Side-chain changes in a minibinder against AlkB

The target was the alpha-ketoglutarate-dependent dioxygenase AlkB from Burkholderiales, possibly a single domain of it.

Target sequence: GAREAGFPGFAPDACLVNRYQPGSRLSLHQDKDERDYGAPIVSVSLGMPAVFLFGGHARGDRAVHVPLFHGDVVVWGGVDRLRYHGVLPLKDRPHPTLGSVRINFTIRQAG

The starting minibinder had 79 residues: MKEKYIKIDLSSDEDLILKLAKFMAEYLSKHSKDIALLIRLSANGEIKVYSDEEGAEKFLKALIEFLKKNGIKFEVIEE

The target's site comprised a strand running from Gly71 to Trp76, neighbouring strands bearing Phe52, Phe54 and Val66, and flanking residues such as Pro40 and Asp80. The binder met it mainly through its first helix, its second strand and the loop between them. All structures and binding effects here were predicted by computation, not measured. Each mutant was made from, and compared with, the best design so far, called the working design.

1. Ser29→Pro + Tyr50→Glu. The binder's helical Ser29 had grazed target Phe10 and Pro40, while Tyr50 rested on target Val64 and Val66. Predicted binding was weaker, with no reliable binding arrangement. Proline may have distorted the helix, or glutamate may have suited the valines poorly.

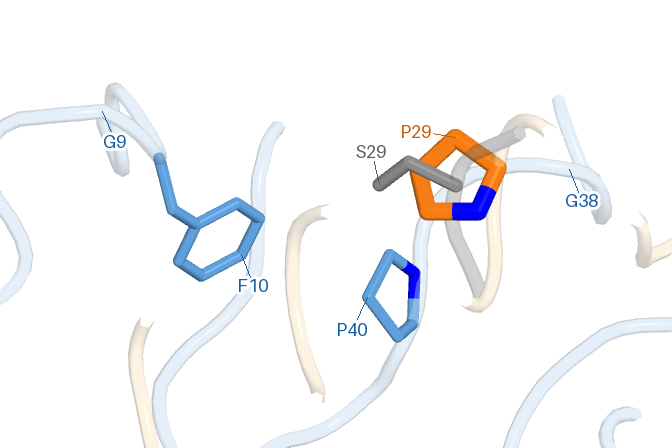
Ser29→Pro near target Gly9, Phe10, Gly38 and Pro40, with the old side chain gray, the new one orange and target residues blue. Only one of the repeated predictions is pictured each time, with dashes for its possible hydrogen bonds; some don't hold up in repeat predictions, and the text doesn't count them.

2. Ser29→Met + Arg40→Leu + Ser42→Ile. Both binder serines had made only light contact, but Arg40 formed a salt bridge with target Asp72 and a hydrogen bond to the target's Pro67 backbone. Predicted affinity fell, and the complex could not be modelled confidently. Leucine could supply neither polar interaction, a plausible cost, although the other mutations may have contributed.

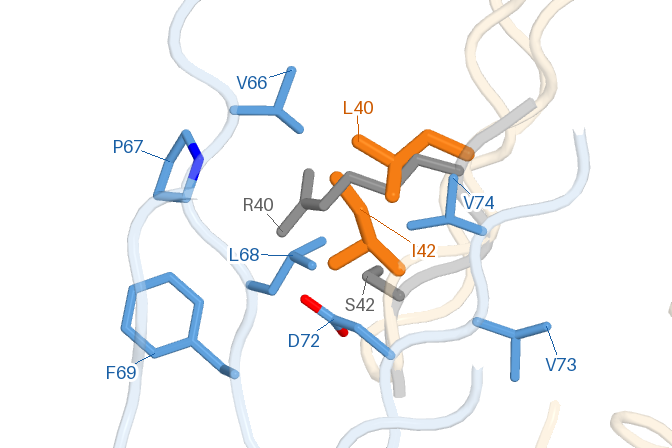
Arg40→Leu and Ser42→Ile beside target Pro67, Phe69, Asp72 and Val74.

3. Ser29→Met + Ile35→Asn. Like Ser29, the binder's Ile35 had only brushed the target, in its case at Gly77, Gly78 and Val79. The pair was predicted to weaken binding. No dependable model emerged, and such faint original contacts did not explain the loss.

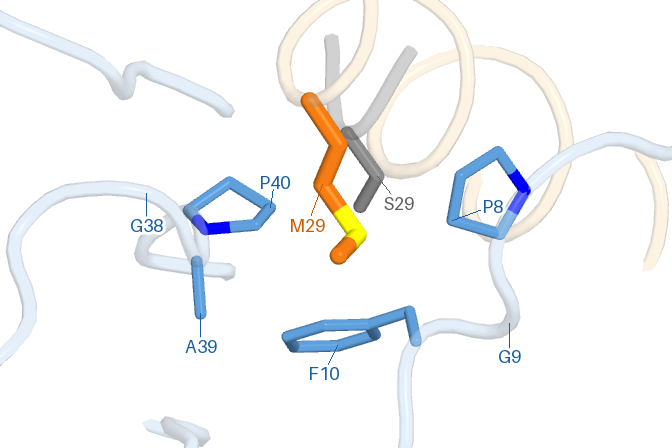
Ser29→Met near target Phe10, Gly38 and Pro40.

4. Ile35→Val. This shortened the binder loop residue that had skimmed target Gly77 to Val79. Predicted binding was about the same. Valine made no consistent target contact, while binder Lys22 gained one with target Pro8. The isoleucine's extra methylene apparently added little, and the starting sequence remained the working design.

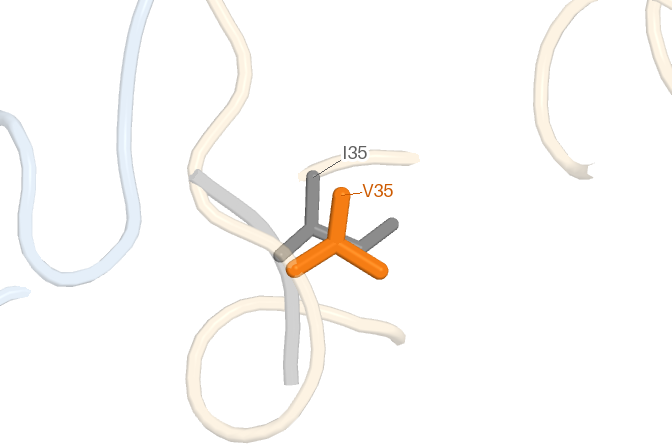
Ile35→Val, with no target residue close enough to be drawn.

5. Ala25→Met + Ile39→Asp. Binder Ala25 had touched target Phe10, and Ile39 was paired backbone to backbone with target Val75. Predicted affinity held level, and the mutant was set aside. Met25 reached further, to target Phe7, Pro40 and Val42, and binder Leu37 gained a backbone bond to target Gly77. Asp39 preserved the pairing, probably because that bond used only main-chain atoms.

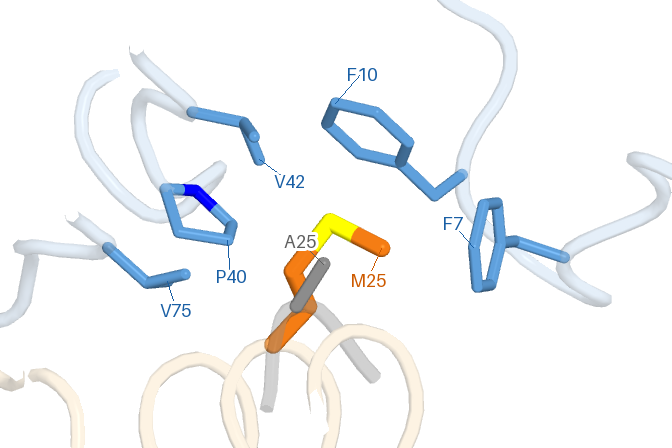
Ala25→Met among target Phe7, Phe10, Pro40, Val42 and Val75.

6. Leu41→Phe. The binder's Leu41 had hydrogen-bonded through its backbone to target Val73. Predicted binding was far weaker, and the binder could not be placed with confidence. Phenylalanine had the same backbone groups, so its rigid ring perhaps disturbed the packing that held the strand in position.

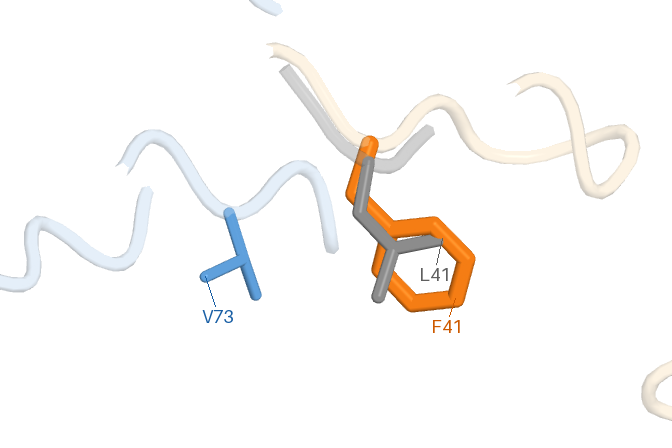
Leu41→Phe beside target Val73, with the mutant laid onto the earlier design's pose.

7. Glu26→Leu + Leu37→His + Ala43→Ile. On the binder, Glu26 had grazed target Phe10, Leu37 had bonded through its backbone to target Asp80, and Ala43 had touched target Gly71 and bonded to Asp72. Predicted affinity scarcely moved, and none of the mutations was kept. His37 retained the Asp80 bond, as a backbone interaction allowed. Ile43 still touched Gly71 but lost the Asp72 bond, and the binder's helix shed contacts with target Phe10 and Pro40.

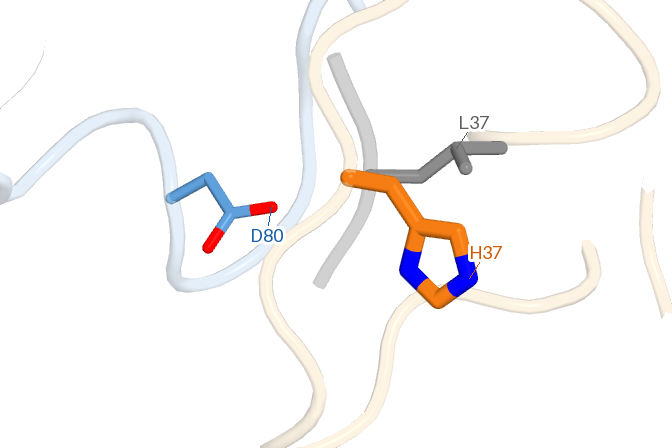
Leu37→His next to target Asp80.

8. Leu28→Phe + Ile39→Lys. Binder Leu28 had nestled against target Pro40, Val75 and Trp76, and Ile39 had paired with the Val75 backbone. Predicted affinity fell steeply, leaving no trustworthy model of the complex. Since position 39 had accepted aspartate in mutant 5, crowding by the ring at 28 was a reasonable suspect, though lysine was not cleared.

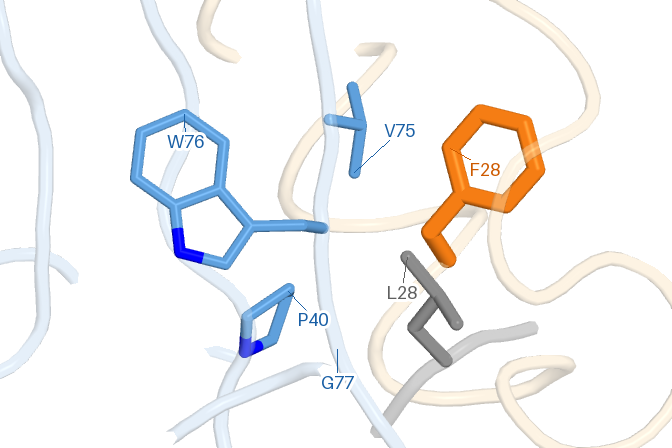
Leu28→Phe against target Pro40, Val75, Trp76 and Gly77.

9. Leu38→Asp + Ala43→Phe + Tyr50→His. The binder's Leu38 had occupied a hydrophobic patch of target Phe52, Phe54, Val74 and Trp76. Ala43 had met target Gly71 and Asp72, and Tyr50 target Val64 and Val66. The combination was predicted to weaken binding greatly, and no convincing arrangement was found. Burying a carboxylate in that patch would be costly, but its effect could not be separated from the others.

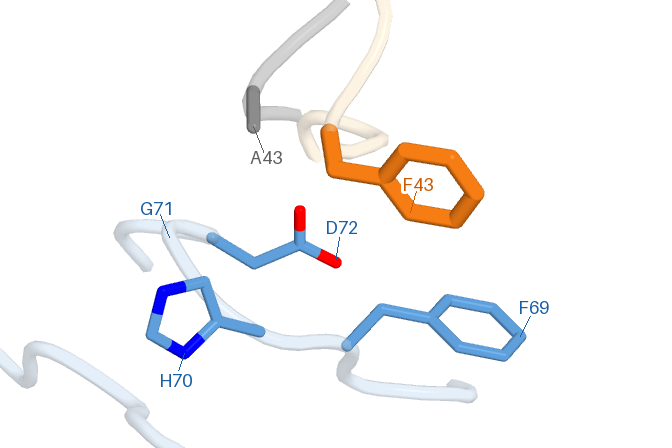
Ala43→Phe near target Phe69, His70, Gly71 and Asp72, with the mutant laid onto the earlier design's pose.

10. Ala36→Gly. This binder loop residue had lightly touched target Val79, Asp80 and Arg83. Predicted binding was stronger, and the mutant became the working design. Glycine itself still made little contact, but binder Ile35 and Leu37 gained backbone hydrogen bonds to target Val79 and Gly77, respectively, and Leu28 reached Gly77. Removing the methyl group probably freed the loop to settle against the target.

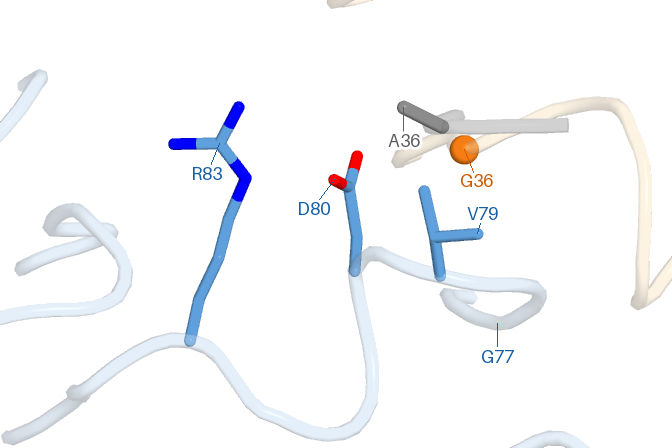
Ala36→Gly near target Gly77, Val79, Asp80 and Arg83.

11. Ile35→Val. In the working design, binder Ile35 now shared a backbone hydrogen bond with target Val79. Predicted affinity was essentially unchanged. Valine kept the bond, suggesting that the main chain did the work here, and isoleucine was retained.

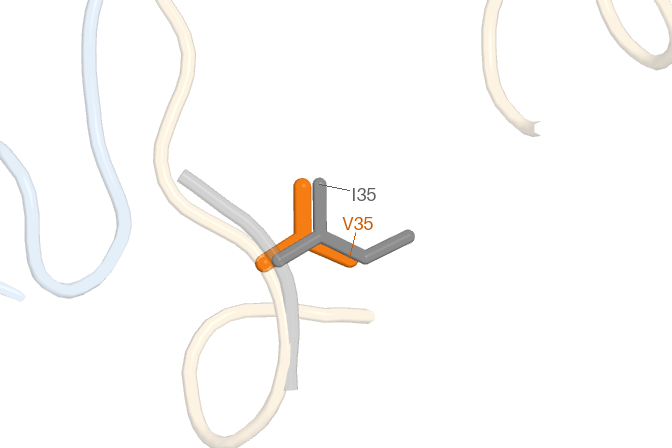
Ile35→Val in the Gly36 background, with no target residue near enough to be drawn.

12. Leu37→Met + Ser42→Arg. The backbone of binder Leu37 had bonded to target Gly77 and Asp80, whereas Ser42 had only skimmed target Asp72. Predicted affinity rose, and both mutations were carried forward. Met37 kept both bonds. Arg42 lay against target Phe69 and took over the Asp72 salt bridge from binder Arg40, which gained contact with target Leu68; binder Ala43 lost its Asp72 bond. Arginine's long stem and positive tip plausibly suited this mixed surface, though it was not tested alone.

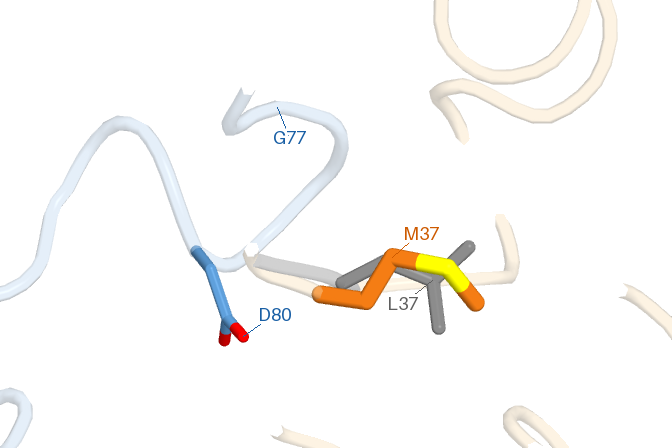
Leu37→Met beside target Gly77 and Asp80.

13. Met24→Lys + Leu38→Glu. Binder Met24 had leaned on target Val75, and Leu38 on the hydrophobic patch around target Phe52 and Trp76. Predicted binding was much weaker, with the binder's placement uncertain. Both mutations put charge against nonpolar surface, and either could have been responsible. The result echoed mutant 9, which also had an acid at 38.

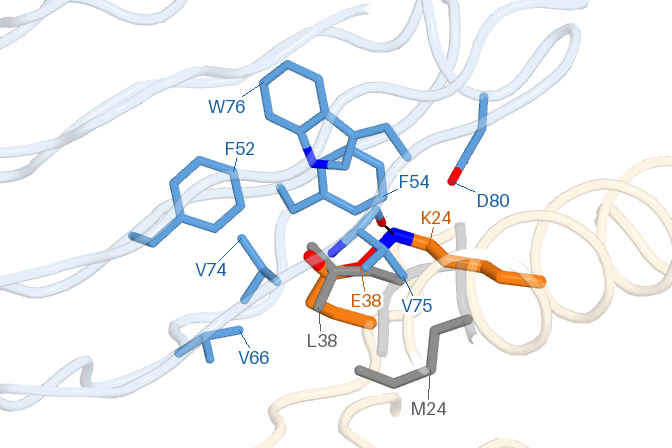
Leu38→Glu and Met24→Lys with target Phe52, Phe54, Val74, Val75 and Trp76.

14. Ala25→Lys + Ser29→Ala. In the binder's helix, Ala25 had contacted target Phe10, and Ser29 had brushed target Gly9, Gly38 and Pro40. Predicted affinity stayed about level, so the working design stood. Lys25 lay along target Pro40 and Val42 and hydrogen-bonded to Gln109, while Ala29 touched Pro40. The binder's loop lost its backbone bonds to target Gly77 and Val79, possibly cancelling those gains.

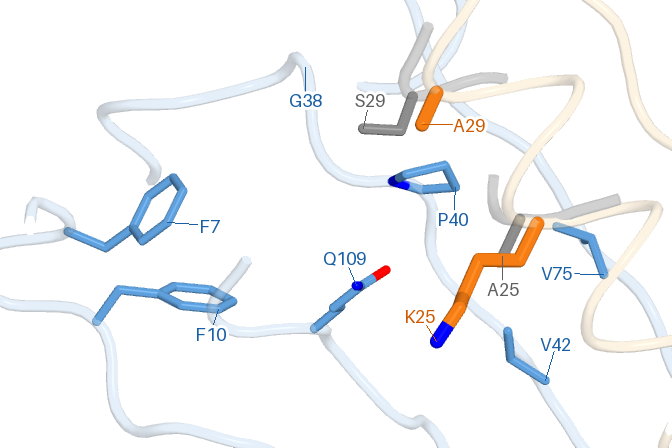
Ala25→Lys and Ser29→Ala near target Phe10, Pro40, Val42 and Gln109.

15. Arg40→Lys + Leu41→Arg. Binder Arg40 had bonded to the target's Pro67 backbone and lain against Leu68 and Val74, while Leu41 paired with target Val73. These mutations were predicted to weaken binding. Lys40 kept the Pro67 bond but lost Leu68, and Arg41 kept the pairing and added a bond to the target's Gly71 backbone. Contacts with target Phe10, Gly38 and Pro40 disappeared, suggesting that the strand changes had shifted the binder's helix.

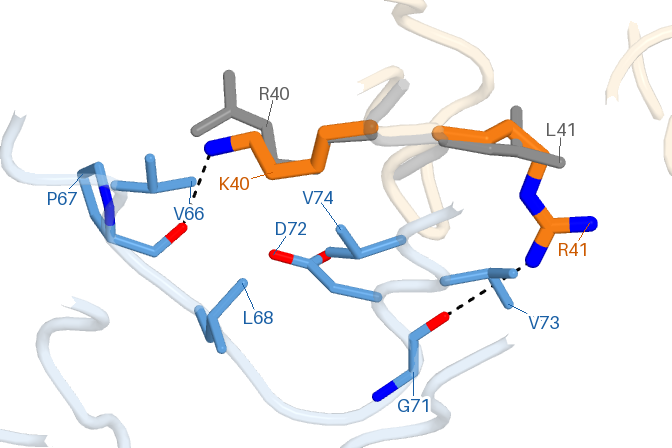
Arg40→Lys and Leu41→Arg beside target Pro67, Leu68, Gly71, Val73 and Val74.

16. Ser29→Tyr. The binder's serine had made glancing contact with target Gly9, Gly38 and Pro40. Predicted binding was neither stronger nor weaker, and serine stayed. Tyrosine spread across those residues and target Phe10 and Ala39, and hydrogen-bonded to target Asp36. There was evidently room for a large residue, but the contacts did not explain why it brought no benefit.

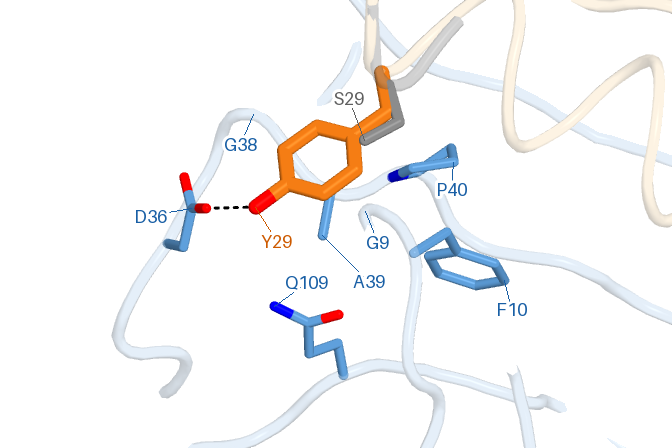
Ser29→Tyr among target Gly9, Phe10, Asp36, Gly38, Ala39 and Pro40.

17. Ala21→Ile + Leu28→Ile + Ser51→Ala. Binder Ala21 had hardly reached target Val73 and Val75, Leu28 had lain against target Pro40, Val75, Trp76 and Gly77, and Ser51 had no lasting target contact. The set was predicted to strengthen binding and became the working design. Ile21 packed against target Val42 and Val73, Ile28 kept its neighbours except Val75, and Ala51 stayed clear of the target. The binder's loop exchanged its backbone bonds to target Gly77 and Val79 for further contact with Asp80. Better hydrophobic filling at 21 was a likely contributor, but no mutant isolated it.

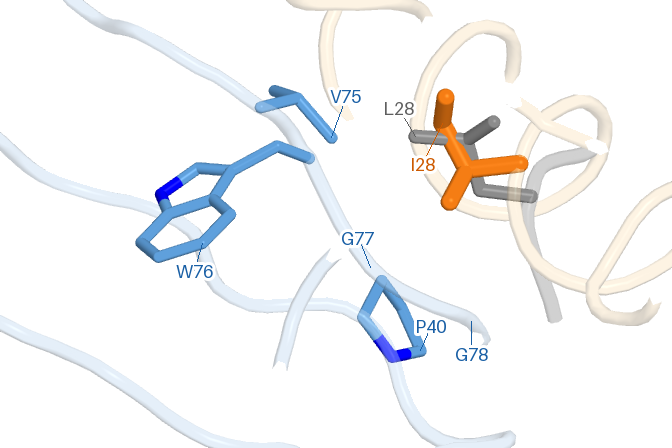
Leu28→Ile against target Pro40, Val75, Trp76 and Gly77.

18. Leu41→Ile. Binder Leu41 had remained paired with the backbone of target Val73. Predicted affinity was much the same, and leucine was kept. Isoleucine preserved the pairing and added packing against Val73, while binder Ser32 lost touch with target Gly38 and Arg42 lost a bond to the target's Pro67 backbone. The position seemed to accept a similarly sized aliphatic residue more readily than phenylalanine.

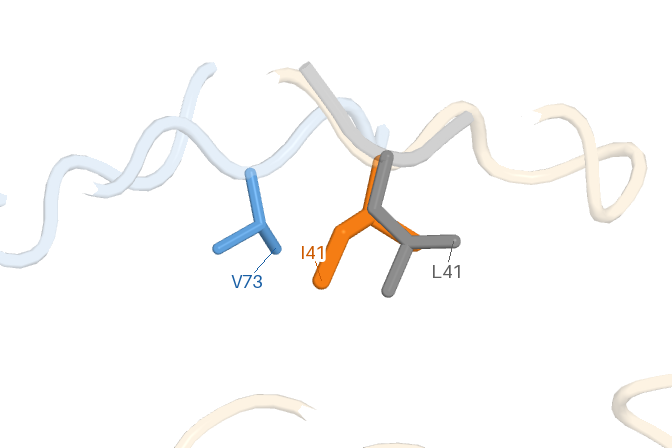
Leu41→Ile beside target Val73.

The best design overall was mutant 17, carrying Ala21→Ile + Leu28→Ile + Ala36→Gly + Leu37→Met + Ser42→Arg + Ser51→Ala. Its interface was modelled with confidence, and its predicted binding was far stronger than that of the starting design.

Final sequence: MKEKYIKIDLSSDEDLILKLIKFMAEYISKHSKDIGMLIRLRANGEIKVYADEEGAEKFLKALIEFLKKNGIKFEVIEE

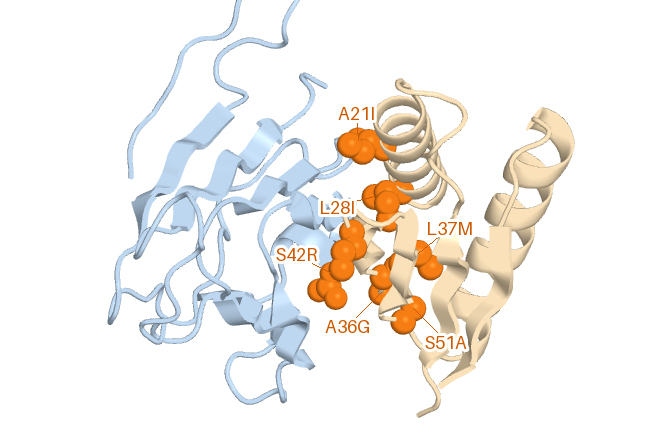
The whole final complex, with the target pale blue, the binder pale orange and side chains that differ from the start as orange spheres.

For this target, the predictions favored a binder strand paired through positions 39 and 41 with target Val75 and Val73, with leucine or isoleucine at 41. Beside it, they favored Leu38 in the target's Phe52, Phe54, Val74 and Trp76 patch, Tyr50 over target Val64 and Val66, and arginines at 40 and 42 near target Pro67 and Asp72. Nonpolar helix residues at 21, 24 and 28 covered target Val42, Val75 and Pro40, while glycine at 36 suited the loop facing target Asp80.

The predictions disfavored phenylalanine at binder position 41. On less certain evidence from combined mutations, they also argued against acids at 38, lysine at 24, phenylalanine at 28, proline or methionine at 29, and replacing Arg40 or Tyr50. Larger side chains at 25 and 29 could add contacts without raising predicted affinity.